Designing a minibinder against an IS200/IS605 family transposase

How does a small helical protein grip a surface built mostly from loops, where aromatic and aliphatic side chains lie among charged groups and exposed backbone? Covering nonpolar surface is generally favorable, but a polar group stripped of its water needs a new partner. This is the problem posed by a site on a bacterial IS200/IS605 family transposase, approached here with a 67-residue minibinder. Every gain, loss and unchanged result described here is a computational estimate, and the structures too are computed rather than measured.

Target sequence: MREPYTQLYVHLVWATWDRLPLITPKLEPRIYAAIAEKCREHKCLPIAIGGTEDHTHLLTRFHTTTAIATLVKEVKGSSSHLVTHAIMPGAFFKWQGAYGAFTIRKSEVPTVKAYIENQKQHHAENRLFPELEEVFVQDEE

Starting binder sequence: QEKLDVMSMSPKEQEEFMNFLKDLAKQYDPEVDEDDEDAVFDVIDRFLRKRKLRSKLDEFQKRMAAQ

Modelled complex:
């Protein structure tokens, strides 16, 4: 099969269950490493991973044979399993089932990468790109 | 609004939290397999609106604070 020319960049965002603050500073680097490794196993190139205690952003280049839903399921599953079975056996760590996925133009990759890598500062200063924070529409009562 | 800090709980308290969630799920789907954690969370997410879930989590948090 000949190799296609592609510029397939996707920004993925997902939260911990009920946005509980489960991603501690001790867990974060291990969680991000597991996500990056899983991306590579699925022929995707992770460009940036970041977030806060209650959500994660991933900017990655996609291979044409990898479904977005499959990659998301795999990165969530691998990272949660690492926490609950290796790092802190028996601990509560659960991802929310929903996620956001946004196509990114190649020219925007450096801007989105910087946004992801500075997530904690952006949230602390309320300097957010609202569309890149959408996981699902919540009903407020 | 302060969220429940599960990661600062002891292992026993985290188990109590998971048992609380299992019991909550069974109130809405008595046939849920509580040993299947994905099924438990699917029931909670499907049947509980954000406000009702928040109220239930607040009840749990108050119980843990009283221990």

Each trial makes a mutation in the current lead, the best binder so far, which at first is the starting design.

1. M7K is predicted to weaken binding. Met7 sits in a loop near the binder's N terminus and rests against the target's Leu22, Thr24 and Met88. With lysine there, the calculation finds no reliable arrangement of the complex. Lysine is also long and flexible, but its charged tip probably suits this largely nonpolar patch poorly. Met7 stays.

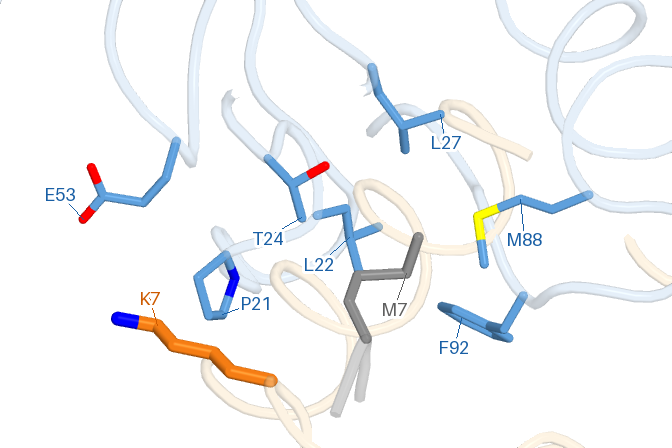
M7K laid onto the earlier design's pose near target Leu22, Thr24 and Met88, with the old side chain gray, the new one orange and target residues blue. Each close-up shows one of several predicted models, with close polar atoms joined by dashes; a bond that most other predictions lack is treated as absent in the text.

2. L21N ranks lower than the current lead. Leu21, in the binder's first helix, touches the aromatic rings of target Trp17 and Phe92, whereas the asparagine variant cannot be placed with confidence. Asparagine branches much as leucine does, but its polar amide is presumably a poor substitute for hydrocarbon against these rings.

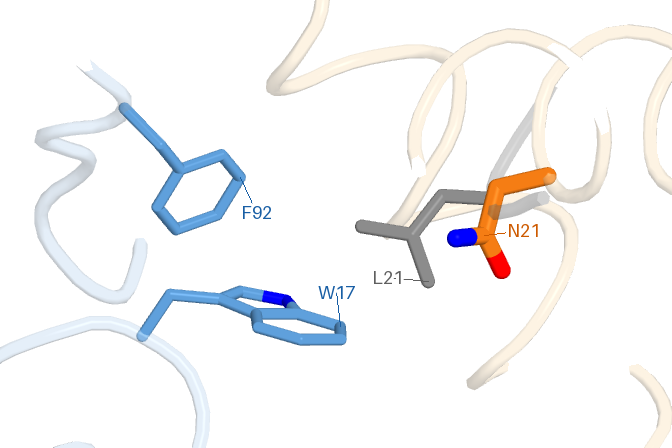
L21N superimposed on the earlier design's pose, with target Trp17 and Phe92.

3. M7D comes out behind in the prediction. It removes the methionine that meets target Leu22, Thr24 and Met88, and no dependable binding geometry emerges. Since both signs of charge are disfavored at binder position 7, the likely requirement is nonpolar contact, which neither lysine nor aspartate supplies as well.

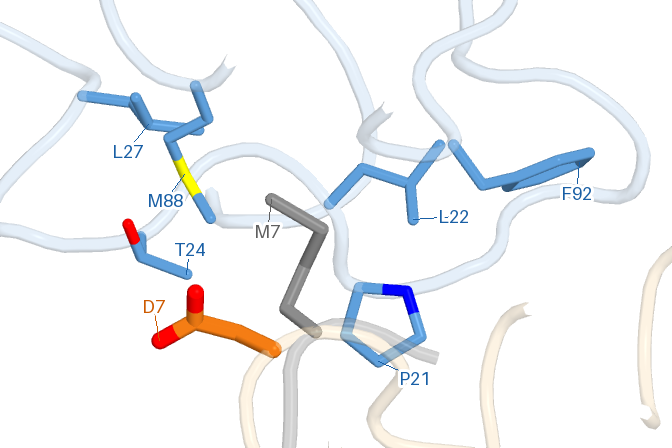
M7D beside target Leu22, Thr24 and Met88.

4. I44L is predicted to bind better. Ile44, in the binder's second helix, only grazes target Trp17, while leucine settles against it. The residues are isomers, so this looks like a matter of shape: moving the branch one carbon farther from the backbone seems to bring more of the side chain within reach of the tryptophan. I44L joins the current lead.

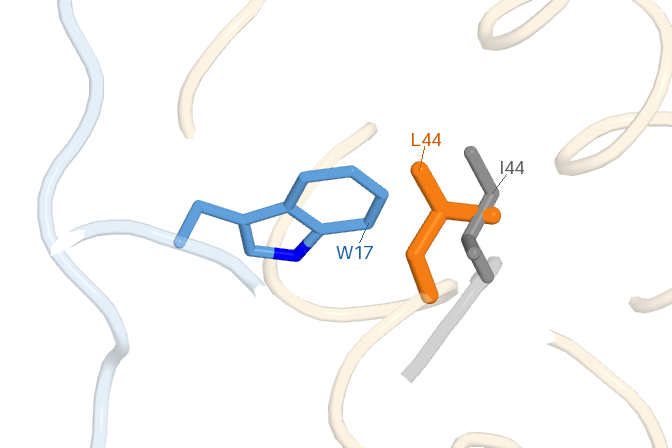
I44L next to target Trp17.

5. R54Q leaves the ranking about where it was. Arg54, in the binder's third helix, forms a salt bridge with target Asp18, which glutamine hardly reaches. The ion pair apparently contributes little overall, perhaps because its attraction is offset by the cost of drawing charges away from water. The current lead keeps Arg54.

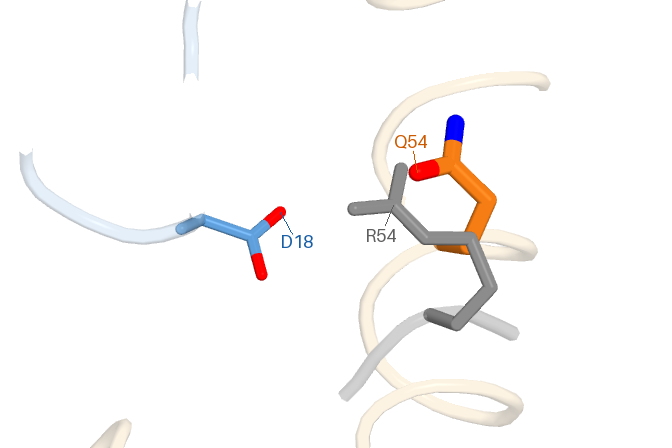
R54Q with target Asp18.

6. L57K is strongly disfavored by the calculation. Leu57, in the binder's third helix, lies against target Trp17 and Asp18, and the lysine variant yields no trustworthy model of the complex. A nearby carboxylate might seem to invite a positive charge, but the result suggests that leucine's nonpolar contact is worth much more.

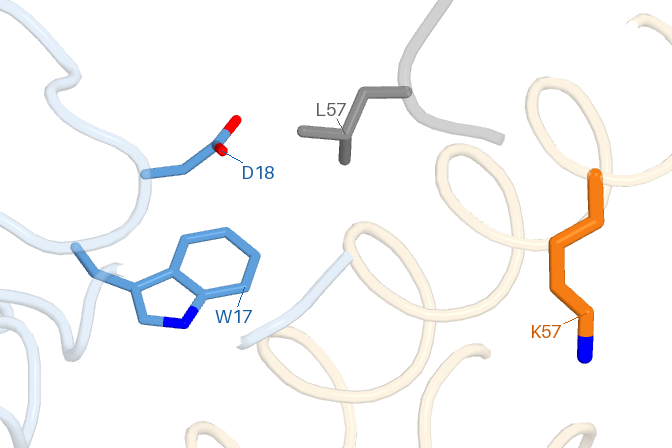
L57K laid onto the earlier design's pose, beside target Trp17 and Asp18.

7. L21A ranks far lower. Alanine trims away most of the binder side chain that touches target Trp17 and Phe92, and the binder's placement becomes uncertain. Because alanine is nonpolar and favors helices, those properties alone seem insufficient. Read alongside L21N, this points to a need for hydrophobic bulk at position 21.

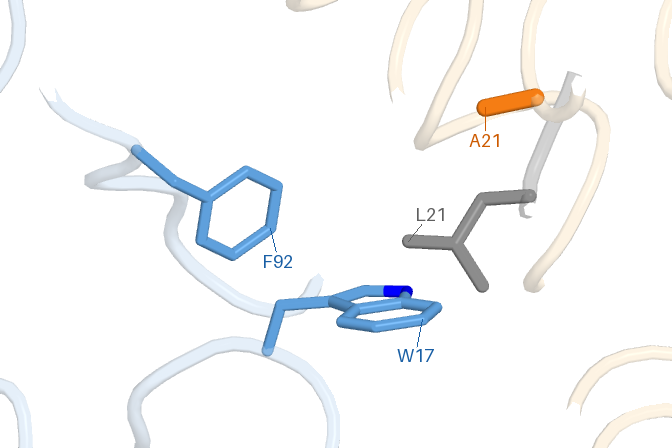
L21A with target Trp17 and Phe92.

8. F41D is predicted to bind much worse. From the binder's second helix, Phe41 contacts target Trp17, Phe92 and Lys94; with aspartate, no convincing bound structure is found. Although a carboxylate could in principle pair with Lys94, losing a large nonpolar surface and setting a charge beside aromatic rings probably costs far more.

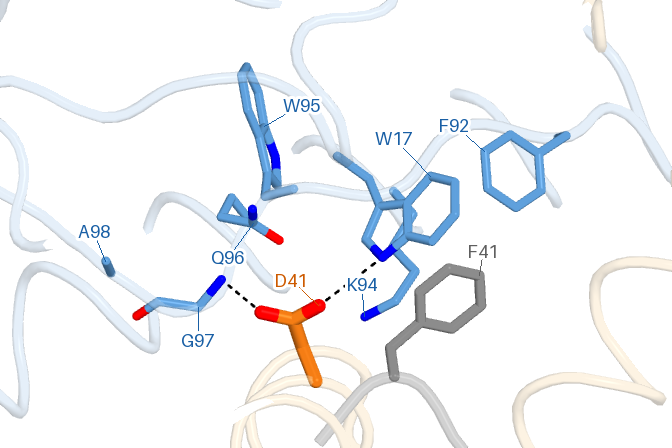
F41D among target Trp17, Phe92, Lys94 and Gln96.

9. F41L comes out roughly level with the current lead. Leucine keeps the contacts with target Trp17 and Lys94 but loses the one with Phe92. Set against the aspartate result, this suggests that binder position 41 needs a sizeable hydrophobic group, though not necessarily an aromatic one. With no gain predicted, Phe41 remains.

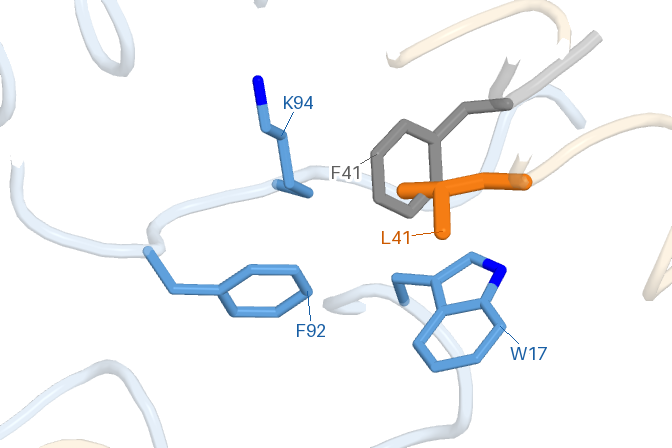
F41L with target Trp17, Phe92 and Lys94.

10. Q14E falls far behind in the prediction. Gln14, in the binder's first helix, hydrogen bonds to the backbone of target Phe92, and the glutamate variant has no well-defined position on the target. Glutamate has nearly the same shape, but it is charged and lacks the amide's hydrogen bond donor. Either difference could spoil a close approach to the backbone.

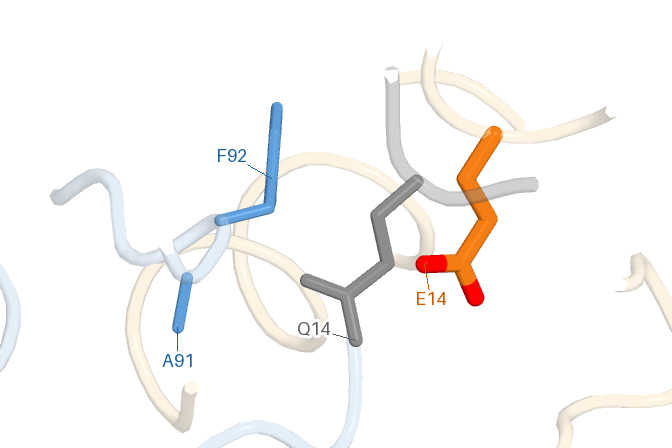
Q14E overlaid on the earlier design's pose, near target Ala91 and Phe92.

11. P11L is favored by the calculation. Pro11, early in the binder's first helix, makes no lasting contact with the target, whereas leucine reaches target Ala91. The added nonpolar contact plausibly extends the interface along this loop, although removing proline may also affect the binder's own backbone. P11L is carried forward.

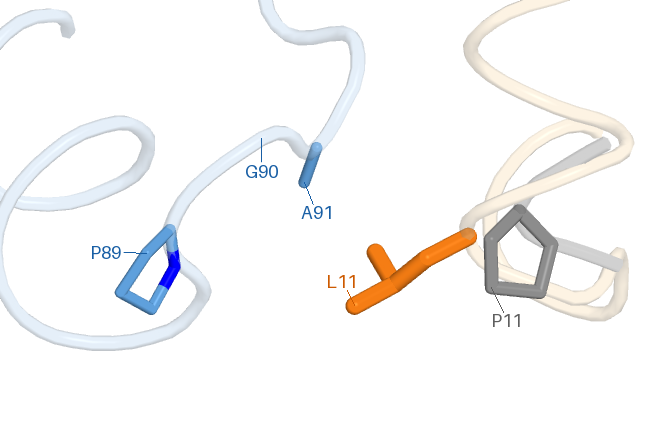
P11L beside target Pro89, Gly90 and Ala91.

12. K3R is predicted to strengthen binding. In the current lead, Lys3 of the binder's N-terminal loop forms a salt bridge with target Asp18 and a hydrogen bond to its backbone. Arginine instead bonds to the backbone of target Arg19, leans on Pro21 and pairs with Glu53 and Asp54. The charge is unchanged, so the advantage probably comes from the longer reach and broad, donor-rich guanidinium group. K3R enters the current lead.

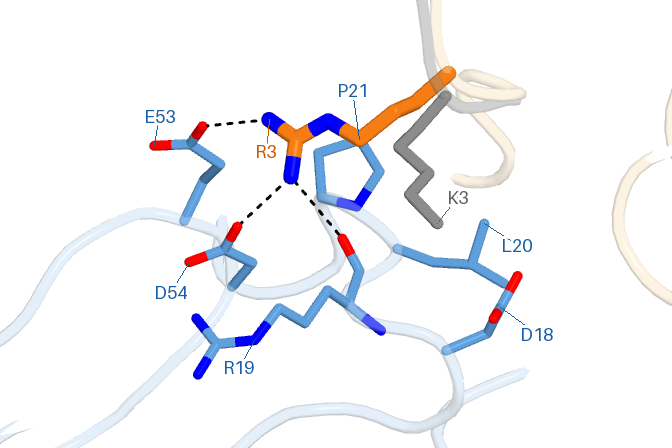
K3R among target Asp18, Arg19, Pro21, Glu53 and Asp54.

13. Q14K ranks much lower. At this stage binder Gln14 touches target Ala91 as well as bonding to the Phe92 backbone, and lysine leaves the complex without a credible geometry. Lysine can donate hydrogen bonds, so a donor alone appears not to be enough. Together with Q14E, the result suggests that this position suits a neutral amide of glutamine's length.

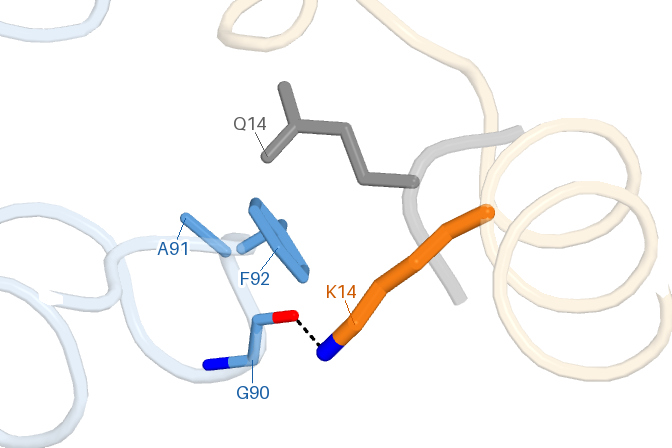
Q14K near target Gly90, Ala91 and Phe92.

14. L11Q is predicted to bind worse. The contact between binder Leu11 and target Ala91 disappears, and glutamine merely brushes target Pro89 and Gly90. Since glutamine is also free of proline's backbone constraint, the comparison supports the idea that leucine's nonpolar contact is what helps here. Leu11 is retained.

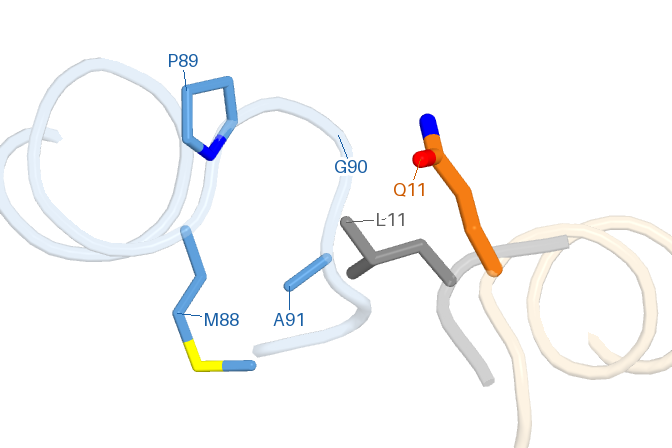
L11Q alongside target Met88, Pro89, Gly90 and Ala91.

15. Q61Y comes out ahead in the prediction. Gln61, in the binder's third helix, has no persistent partner on the target; tyrosine hydrogen bonds to target Asp18 and lies against Leu20. A ring tipped with a hydroxyl seems well matched to these acidic and nonpolar neighbors. Elsewhere, binder Val6 gains contact with target Leu20, binder Asp45 bonds to the backbone of target Gly97, and target Trp17 regains contact with binder Leu57 while losing Leu53. Some of the benefit may therefore come from a wider adjustment of the interface. Q61Y is kept.

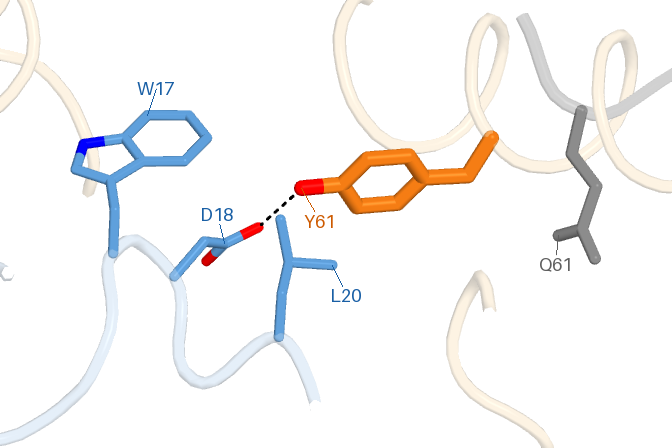
Q61Y with target Trp17, Asp18 and Leu20.

16. L57R is predicted to weaken binding greatly. Binder Leu57 rests on target Trp17, whereas arginine lies against target Asp18 and forms a salt bridge with it. Meanwhile binder Arg54 loses its own bridge to Asp18, so one ion pair merely replaces another. Since R54Q made little difference and L57K was also strongly disfavored, the likeliest cause is the loss of nonpolar contact with Trp17.

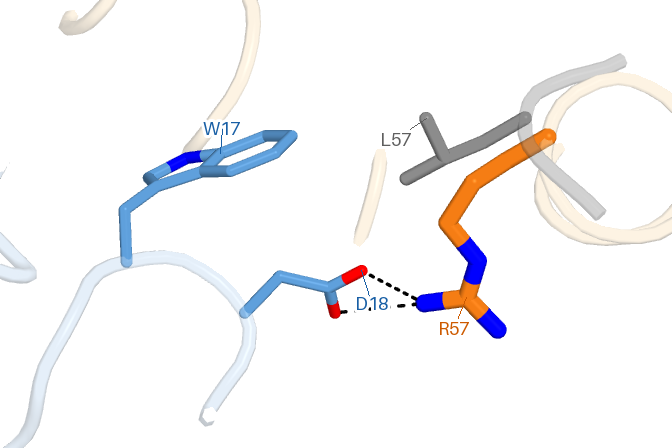
L57R beside target Trp17 and Asp18.

17. E37Q makes no appreciable difference to the prediction. Glu37, in the binder's second helix, lies along target Lys94 and forms a salt bridge with it. Glutamine preserves the contact and substitutes a hydrogen bond, so a neutral polar partner appears to serve about as well. The current lead retains Glu37.

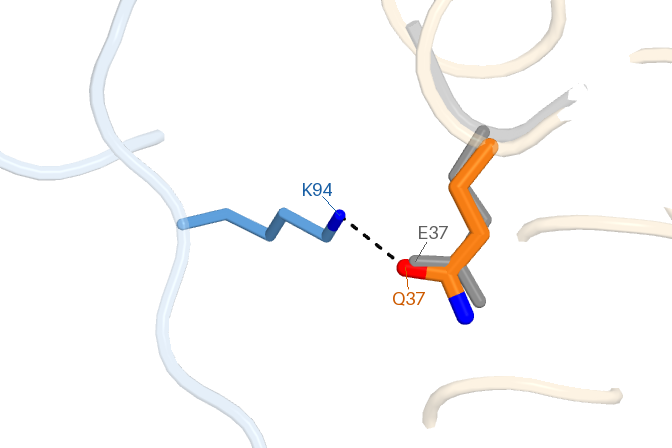
E37Q next to target Lys94.

18. Y61F is heavily disfavored by the calculation. Only a hydroxyl is removed, yet binder residue 61 loses both its hydrogen bond to target Asp18 and its contact with target Leu20. The hydroxyl may be what holds the ring in place. These contacts do not fully explain the size of the drop, since Gln61 also lacked a stable partner. Tyr61 stays.

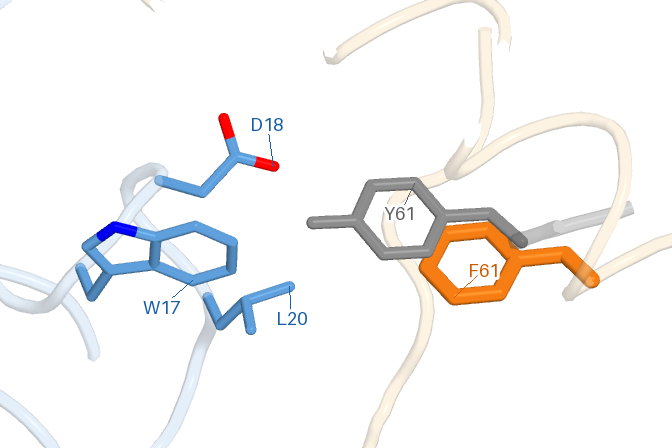
Y61F with target Trp17, Asp18 and Leu20.

The best design overall is K3R+P11L+I44L+Q61Y. It ranks far higher than the starting design, and its interface is predicted with confidence.

Final binder sequence: QERLDVMSMSLKEQEEFMNFLKDLAKQYDPEVDEDDEDAVFDVLDRFLRKRKLRSKLDEFYKRMAAQ

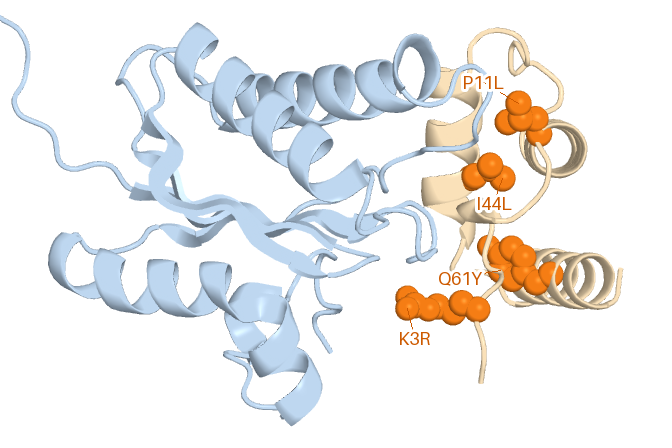
The whole final complex, with the target pale blue, the binder pale orange and the side chains of K3R+P11L+I44L+Q61Y as orange spheres.

The predictions favor a binder that covers target Trp17 and Phe92 with well-fitted hydrophobic side chains. Binder Leu21 and Phe41 touch both, Leu44, Leu48 and Leu57 meet Trp17, and Val6, Phe17 and Met18 meet Phe92. Among the positions tested, leucine is preferred at 21, 44 and 57, while 41 accepts phenylalanine or leucine. Nonpolar contact is also favored farther along the site, with binder Met7 against target Leu22 and Met88, and binder Leu11 against target Ala91.

Around this core, the calculation favors particular polar groups on the binder: arginine at 3 for target Glu53 and Asp54, glutamine at 14 for the backbone of target Phe92, and tyrosine at 61 for target Asp18 and Leu20. The salt bridges from binder positions 37 and 54 appear individually dispensable. The changes to avoid, according to the predictions, are charges at binder positions 7, 14, 41 and 57, even where an opposite charge lies nearby, a small or polar residue at 21, a polar replacement for Leu11, and removal of the Tyr61 hydroxyl.